# Side-chain replacements in an antibody Fv modelled against a heme-binding protein

## Starting design

The starting design was an antibody Fv, a pair of heavy and light variable domains, modelled against a heme-binding protein (possibly a single domain of it).

Target: MMIISIRGGLMYKKDVLSLDQVRESMDSMLNKGLEEPNRPIAIAILDDNTNLLNYARMDGCRLNPQGVAIRKAYTAVMFGQNSSDFAQRLKNENRQVTDFGNPSLVAVKGGVVVMSSNGDILGGIGVSGLTAEEDEEIALLGLKALDI

Starting Fv: VH: DVQLQESGPSLVKPSQTLSLTCSVTGDSITYRFNSWIRKFPGNRLEYMGYVVYSDRTAYNPSLKSRISITRDTSKNQYYLDLNSVTTEDTATYYCANITTRYWGQGTLVTVSA VL: DIVLTQSPATLSVTPGNSVSLSCRASQSIIRFLHWYQQKSHESPRLLIKFASKLMSGIPSRFSGSGSGTDFTLSINSVETEDFGMYFCQQTVGRIDTFGGGTKLEIK

A model of the two together, with the target as the first chain:
């Protein structure tokens, strides 16, 4: 790993997602969702501190997907893994998401972690409104569009 | 600079397993899409599949029962196993990563009795 | 599978002239279309990503356009080093596919 370690008395640098990357990712996912305007989705892109970088919803998107898109991205950032992998991990360990005491977590497909080549978490993408599998496929499309 | 290098046999007999290694320098494979692509005689390119973070894979449906792509992050290497090969699997095999921006030099594998 | 159809199969050009290469997708691939050049005995080289984004180090005489199903690679004032094979690739599907290629050759 080429990551700059944190040391006392020295500043460190880290890569962050640019606005251009985020806009390209959002545009690509929206274009995909708009191929089926009667099946609306919500999309969230978060940075590595779980701050919102971009959010969009298609017209007619129901209330629950609007919030769940954010929670899927949040979960991916918090655990450094896709929300589907988190869900499988909980299943394998016979645990519940509530064991973590964090109501923002969700153990459902559709959250994708954004990682640098150095293993740094750059952010997360969350999609909700379709089947869990379709949500994840759109989030993976957004990951490709970030061009990391 | 990122470099990928394919290694493995250049001749494989029908019905055997083709096994190739991609060695990567200049970048960690851990969080990348690690892909295999092949080019048939006559210049047709076929994307075979990838392995990515948490060992998640996706394979070309035409190869799904015969293909396995694995990795060893401690060696910064990833691997292709293609079972039950026929002469139709004769091709130049490439490893590629980072959205297929970086490609190895390719290795010709001939499947012949 | 998403089928990419490249045309023409072969394009003969005199250096200094301009050419356009076509890639048509069987269904929308948005802008997830990438162009590669492959010269004899070399690995493919990425020229343009996401339909129109020129890769660093690629001469500005190369450009790409299109979205949805119809895409074009343009080479303004072809140089002798540009002859070879050109492939398009889509990355919308779960598995990528490539076009059949266009051979650019000297007239």
């Amino acid at each position: 790993m080429m990551i700059i370690s944190i040391r006392g008395g020295l500043m460190y640098k880290k890569d962050v997602l640019s606005l251009d990357q985020v806009r390209e990712s959002m545009d690509s996912m929206l274009n995909k969702g708009l191929e089926e305007p009667n099946r609306p989705i919500a999309i969230a892109i978060l940075d590595d501190n779980t701050n919102l970088l971009n959010y969009a919803r298609m017209d007619g998107c129901r209330l629950n997907p609007q919030g769940v898109a954010i929670r899927k991205a949040y979960t991916a950032v918090m655990f450094g893994q896709n929300s589907s992998d988190f869900a499988q991990r909980l299943k394998n360990e016979n645990r519940q998401v509530t064991d973590f005491g964090n109501p923002s977590l969700v153990a459902v497909k559709g959250g994708v972690v954004v990682m640098s080549s150095n293993g740094d978490i750059l952010g997360g993408i969350g999609v909700s409104g379709l089947t869990a599998e379709e949500d994840e496929e759109i989030a993976l499309l957004g990951l490709k569009a970030l061009d990391i | 600079d990122v470099q990928l290098q394919e290694s493995g046999p250049s001749l494989v007999k029908p019905s055997q397993t083709l096994s190739l290694t991609c060695s990567v320098t200049g970048d960690s494979i851990t969080y990348r899409f690690n892909s295999w692509i092949r080019k048939f005689p006559g210049n047709r390119l076929e994307y075979m599949g990838y392995v990515v973070y948490s060992d998640r894979t996706a394979y070309n449906p035409s190869l799904k029962s015969r293909i396995s792509i694995t990795r060893d992050t401690s060696k910064n290497q990833y691997y292709l196993d293609l079972n039950s090969v026929t002469t139709e699997d004769t091709a130049t095999y490439y490893c590629a990563n980072i959205t297929t921006r970086y490609w190895g030099q390719g290795t010709l594998v001939t499947v012949s009795a | 599978d998403i089928v990419l159809t490249q045309s023409p199969a072969t394009l003969s050009v005199t250096p200094g002239n301009s050419v356009s290469l076509s890639c048509r997708a069987s269904q929308s691939i948005i802008r997830f279309l990438h162009w590669y050049q492959q010269k004899s005995h070399e690995s493919p080289r990425l020229l343009i990503k996401f339909a129109s984004k020129l890769m660093s180090g690629i001469p500005s005489r190369f450009s790409g356009s299109g979205s949805g199903t119809d895409f074009t690679l343009s080479i303004n004032s072809v140089e002798t080093e540009d002859f070879g094979m050109y492939f398009c690739q889509q990355t919308v599907g779960r598995i990528d596919t490539f076009g059949g290629g266009t051979k650019l050759e000297i007239k």

All structures and binding effects came from prediction, so they are presumably reasonable estimates but not measurements. Binder residues carry the prefix H: (heavy) or L: (light), target residues carry none, and numbering is sequential along each chain.

The light chain lay across two target helices, with L:Phe32 against Ser28, Leu141 and Ala145, and salt bridges from L:Arg31 to Glu24 and from L:Lys49 to Asp147. The heavy chain reached Met115 through H:Tyr31 and Asp85 through H:Arg56. Each candidate was compared with the parent sequence, the best design up to that point.

## H:p.Arg32Leu

Introducing H:p.Arg32Leu in CDR-H1 gave looser predicted binding, and the parent sequence was retained. The arginine had hydrogen-bonded to the backbone of Ile148, the target's last residue. Leucine has no side-chain donor to make that bond, a plausible cause of the loss, although its own placement was too uncertain to interpret.

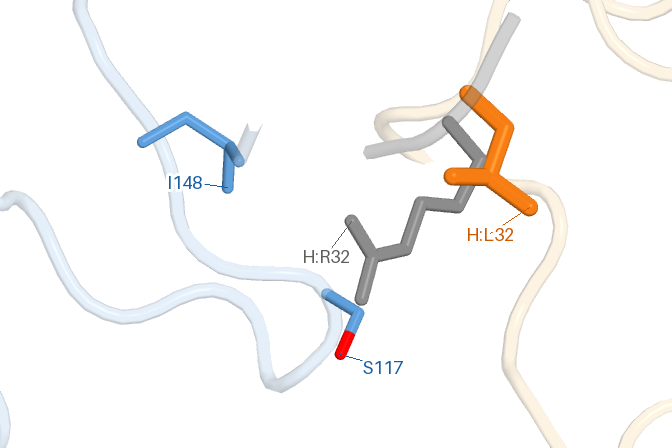
H:p.Arg32Leu near Ser117 and Ile148, with the old side chain in gray, the new one in orange and target residues in blue. The close-ups each come from a single predicted structure, whose polar contacts are dashed; only those that persist from model to model count as bonds in the text.

## L:p.Arg31Lys

The computed outcome of L:p.Arg31Lys in CDR-L1 was improved engagement of the target, and the candidate became the parent sequence. The arginine's salt bridge to Glu24 disappeared, and the lysine, though also positive, found no lasting partner. H:Tyr53 also left Gln81. These contacts did not explain the gain.

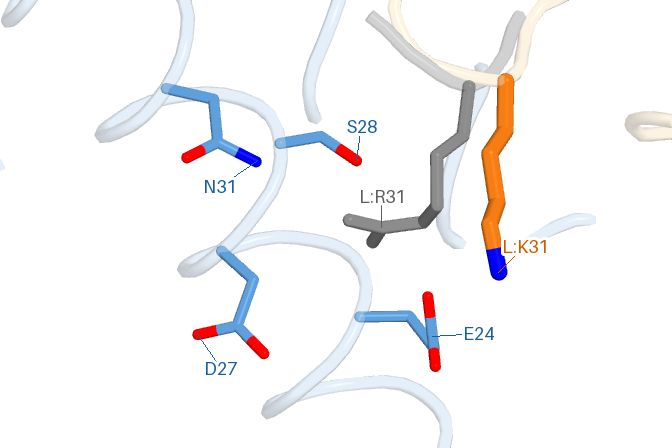
L:p.Arg31Lys with Glu24, Asp27, Ser28 and Asn31.

## L:p.Arg94Tyr

The L:p.Arg94Tyr variant in CDR-L3 was predicted to be a much stronger binder and was carried forward. Arginine had only grazed Glu137, whereas tyrosine rested against Lys32, Glu137 and Leu141. Its ring probably suited the leucine and the aliphatic stems of the charged residues, spanning both helices.

The pose also shifted. H:Phe33 gained contact with Lys144 and H:Arg56 with Leu140, while L:Phe32 left Leu141, Lys144 and Ala145 and met Asp27. Some of the benefit may have come from this reseating.

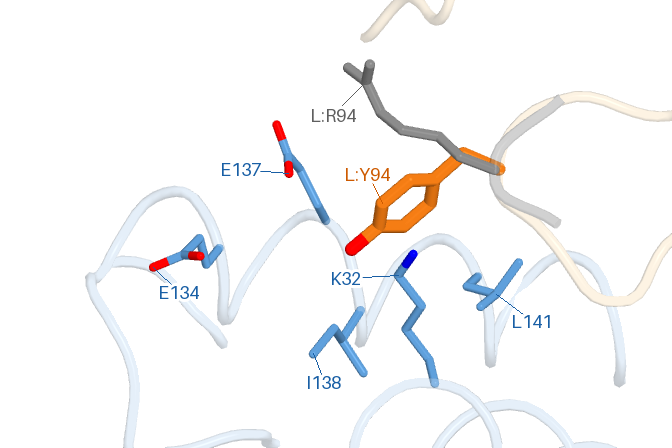
L:p.Arg94Tyr with Lys32, Glu137 and Leu141, the old binder superposed on the new pose.

## H:p.Tyr50Leu

When H:p.Tyr50Leu was modelled in CDR-H2, the complex was greatly destabilized, and the replacement was discarded. Tyrosine had touched Leu140 only lightly, and leucine held no consistent contact. Despite new hydrogen bonds from CDR-L3, L:Val92 lost Asn31 and L:Tyr94 lost Lys32. The ring may therefore have mattered mainly as a support for the neighbouring loop.

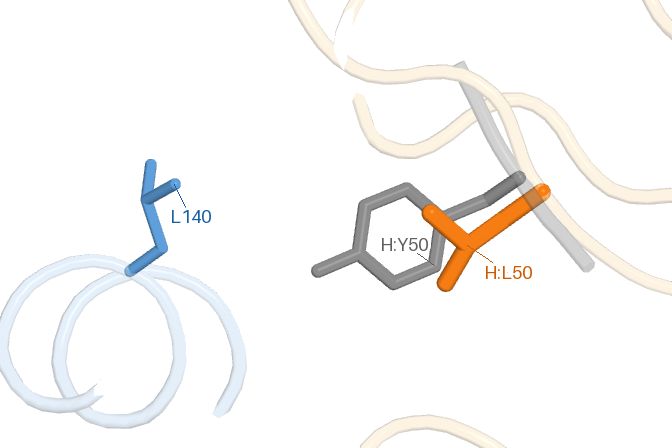
H:p.Tyr50Leu beside Leu140.

## H:p.Arg56Phe

With H:p.Arg56Phe in CDR-H2, predicted binding held about steady, and the parent sequence stood. Arginine had offered a hydrogen bond to Ser84, salt bridges to Asp85 and Glu136, and contact with Leu140. Phenylalanine kept Leu140 and added Glu137, while H:Arg101 paired with Asp147. These gains may have offset the lost polar bonds.

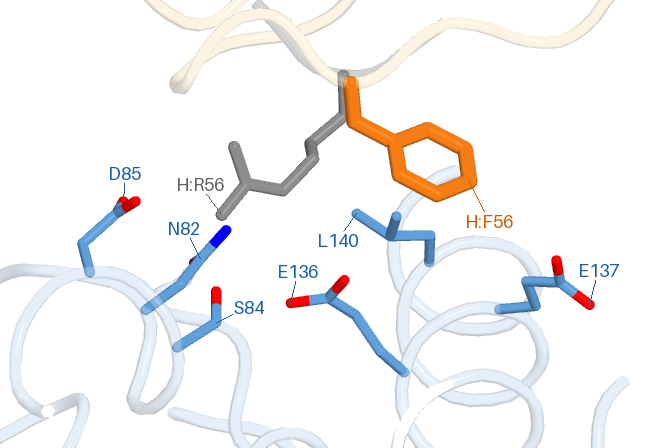
H:p.Arg56Phe with Ser84, Asp85, Glu136, Glu137 and Leu140.

## H:p.Ile98Gln

The outcome of H:p.Ile98Gln in CDR-H3 was essentially no change in predicted engagement, and it was not adopted. Isoleucine had brushed Lys144, and glutamine brushed Lys144 and Asp147, so neither seemed to contribute much directly. Elsewhere, gains such as the H:Arg101 bridge to Asp147 came with the loss of Glu24 contacts by L:Phe50 and L:Lys53.

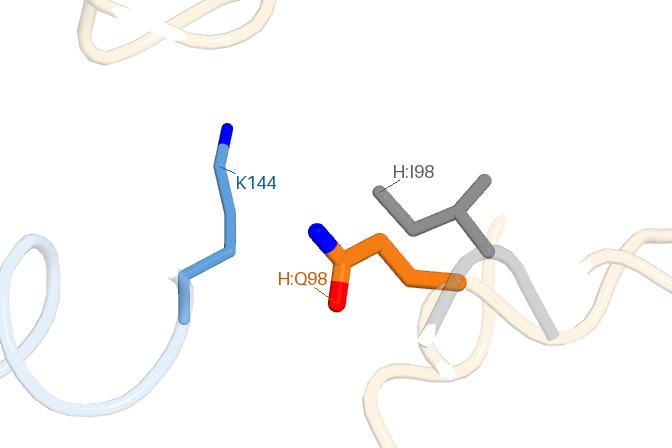
H:p.Ile98Gln beside Lys144.

## L:p.Phe50Tyr

The L:p.Phe50Tyr variant in CDR-L2 was computed to be neither stronger nor weaker, leaving the parent sequence in place. Both rings lay against Glu24. Tyrosine exchanged contact with Asp147 for a hydrogen bond to the Ala145 backbone, and H:Arg101 again paired with Asp147. The new bond perhaps only repaid the cost of removing water from the hydroxyl.

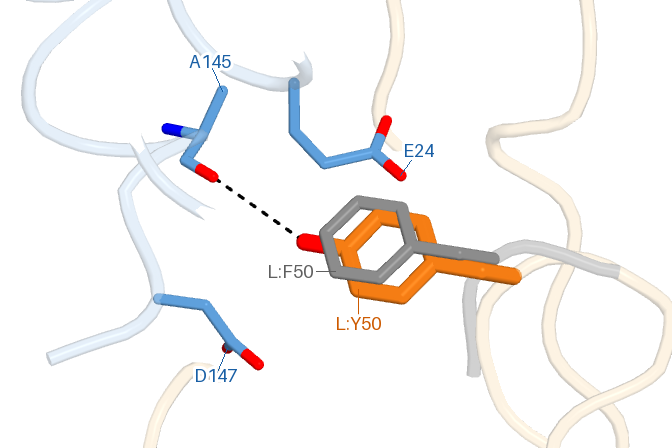
L:p.Phe50Tyr with Glu24, Ala145 and Asp147.

## L:p.Val92Asn

When L:p.Val92Asn was modelled in CDR-L3, the complex was largely unaffected, and valine was kept. Valine had rested on Asn31, while the more polar asparagine only skimmed Ser28, Asn31 and Leu141. New hydrogen bonds from L:Gln27 to Glu35 and from the L:Ser28 backbone to Asn31 may have helped compensate.

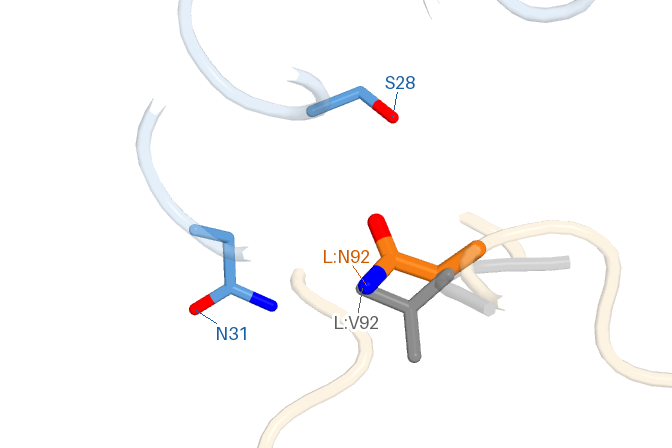
L:p.Val92Asn with Ser28 and Asn31.

## L:p.Tyr94Asn

Introducing L:p.Tyr94Asn gave far looser predicted binding, so tyrosine stayed. Asparagine kept none of the ring's contacts with Lys32, Glu137 and Leu141. The pose shifted, returning L:Phe32 to Leu141 and separating H:Phe33 from Leu143 and H:Tyr53 from Val113. Together with the earlier arginine, this suggested that the site needed a broad ring, which neither a short amide nor a flexible cation could supply.

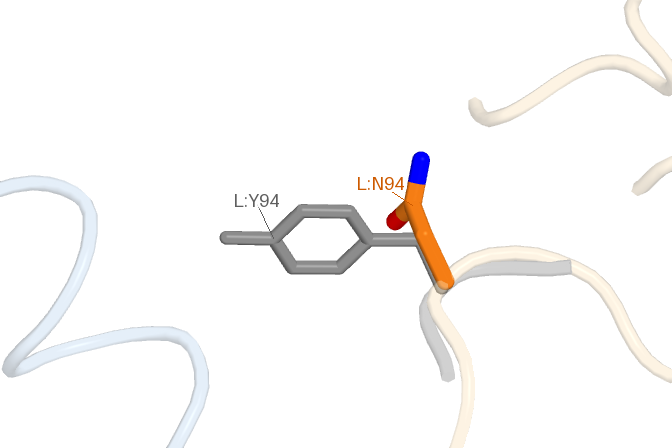
L:p.Tyr94Asn, with the old binder superposed on the new pose and no target residue near enough to draw.

## L:p.Lys53Arg

For L:p.Lys53Arg in CDR-L2, the computed outcome was no appreciable change in engagement, and the parent sequence was retained. Lysine had formed salt bridges with Asp20 and Glu24, and arginine kept only the latter. Either cation appeared adequate beside this acidic helix face.

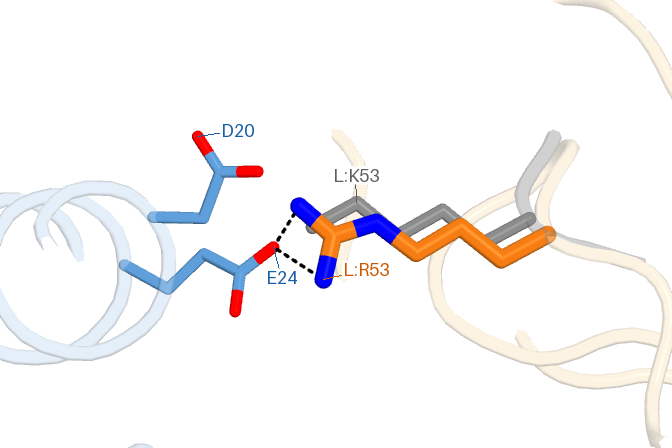
L:p.Lys53Arg with Asp20 and Glu24.

## L:p.Phe32Tyr

The L:p.Phe32Tyr variant in CDR-L1 was predicted to be a much weaker binder and was dropped. Phenylalanine had lain against Glu24, Asp27 and Ser28. Tyrosine remained against Ser28 and hydrogen-bonded to the backbone at Glu24 and Ser28, but L:Phe50 lost Glu24 and L:Val92 lost Asn31. The longer side chain may have propped the light chain away from the helix, costing more than its bonds returned.

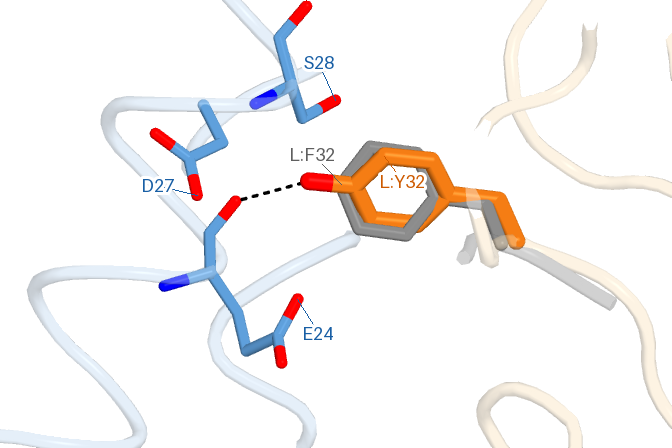
L:p.Phe32Tyr with Glu24, Asp27 and Ser28.

## H:p.Tyr53Gln and L:p.Phe32His

When H:p.Tyr53Gln in CDR-H2 and L:p.Phe32His in CDR-L1 were modelled together, the complex was stabilized, and this candidate became the parent sequence. H:Tyr53 had simply leaned on Val113. Glutamine hydrogen-bonded to Asn82 and the Val113 backbone and touched Leu143, its amide apparently suiting these polar groups. Nearby, H:Ser54 bonded to Asn82 and H:Val52 met Leu140, while in CDR-H1, H:Arg32 gained Ser117 and H:Tyr31 lost Gly119.

L:His32 gave up Asp27 but stayed against Glu24 and Ser28, adding a hydrogen bond to Glu24. Its compact ring plausibly supplied polarity without tyrosine's length. Neither replacement was tested alone, so the gain could be assigned only to the pair.

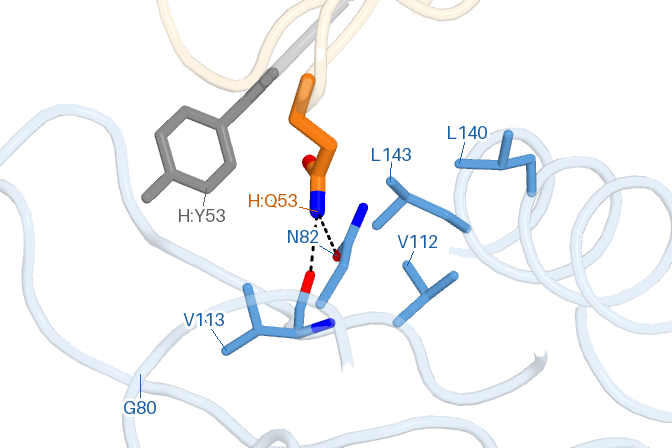
H:p.Tyr53Gln with Asn82, Val113, Leu140 and Leu143.

## H:p.Ser28Ala

With H:p.Ser28Ala in CDR-H1, expected binding remained about the same, and serine was kept. Both small residues made only glancing contact with Ser117, suggesting that the hydroxyl contributed little.

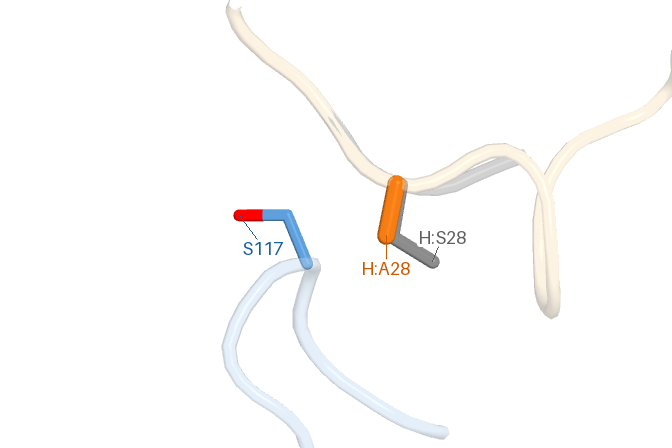
H:p.Ser28Ala beside Ser117.

## H:p.Arg56Tyr and H:p.Thr99Asn

The joint outcome of H:p.Arg56Tyr in CDR-H2 and H:p.Thr99Asn in CDR-H3 was little change in predicted engagement, and neither was carried forward. Tyrosine gave up arginine's bonds to Ser84 and Glu136, but removed a positive charge near Lys109, hydrogen-bonded to Glu137 and kept Leu140. H:Asn99 exchanged threonine's contact with Lys144 for a hydrogen bond to Asp147. L:Lys49 also settled against Asp147, while H:Arg32, H:Val52 and H:Gln53 lost packing. The changes may have cancelled, but the individual effects were not resolved.

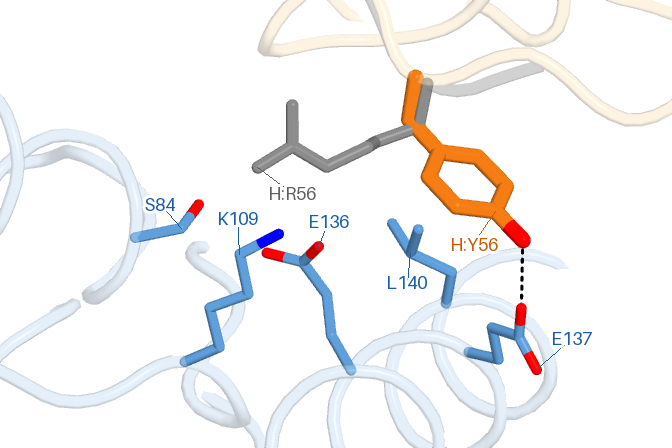
H:p.Arg56Tyr with Ser84, Lys109, Glu136, Glu137 and Leu140.

## Final design

The best design carried L:p.Arg31Lys, L:p.Arg94Tyr, H:p.Tyr53Gln and L:p.Phe32His. It was predicted to bind far better than the starting Fv, and its interface was modelled with confidence.

Final Fv: VH: DVQLQESGPSLVKPSQTLSLTCSVTGDSITYRFNSWIRKFPGNRLEYMGYVVQSDRTAYNPSLKSRISITRDTSKNQYYLDLNSVTTEDTATYYCANITTRYWGQGTLVTVSA VL: DIVLTQSPATLSVTPGNSVSLSCRASQSIIKHLHWYQQKSHESPRLLIKFASKLMSGIPSRFSGSGSGTDFTLSINSVETEDFGMYFCQQTVGYIDTFGGGTKLEIK

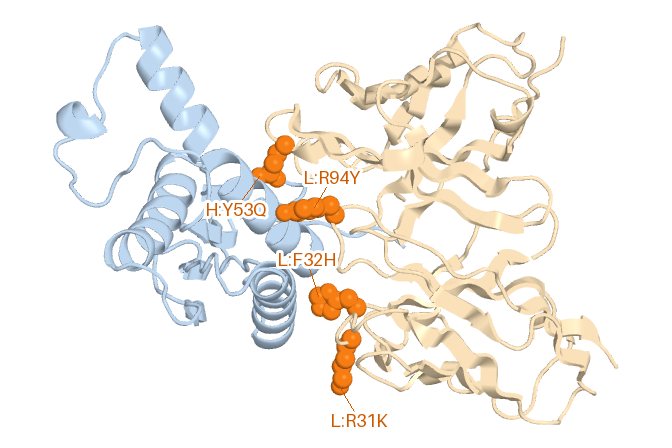
The final complex, with the target in pale blue, the binder in pale orange and side chains differing from the start as orange spheres.

## What the predictions favored for this target

The clearest preference was for aromatic bulk at L:94, where tyrosine spanned Lys32, Glu137 and Leu141. The predictions also favored keeping H:Tyr50, probably as a support, and H:Arg32, which reached the Ile148 backbone. A compact ring suited L:32, and histidine there was favored jointly with an amide at H:53 facing Asn82 and Val113. Lysine was preferred to arginine at L:31, for unclear reasons.

Complementary charges completed the modelled interface: L:Lys53 faced Glu24, L:Lys49 and H:Arg101 faced Asp147, and L:Asp96 faced Lys144. Of these positions only L:53 was varied, and it accepted either cation. H:56 tolerated arginine or a ring against Leu140, and the replacements tried at H:28, H:98, L:50 and L:92 made little difference.

The predictions argued against leucine at H:32 or H:50, asparagine or arginine at L:94, and tyrosine at L:32. They did not reliably reward added hydrogen bonds, particularly where neighbouring residues lost their packing against the target's helices.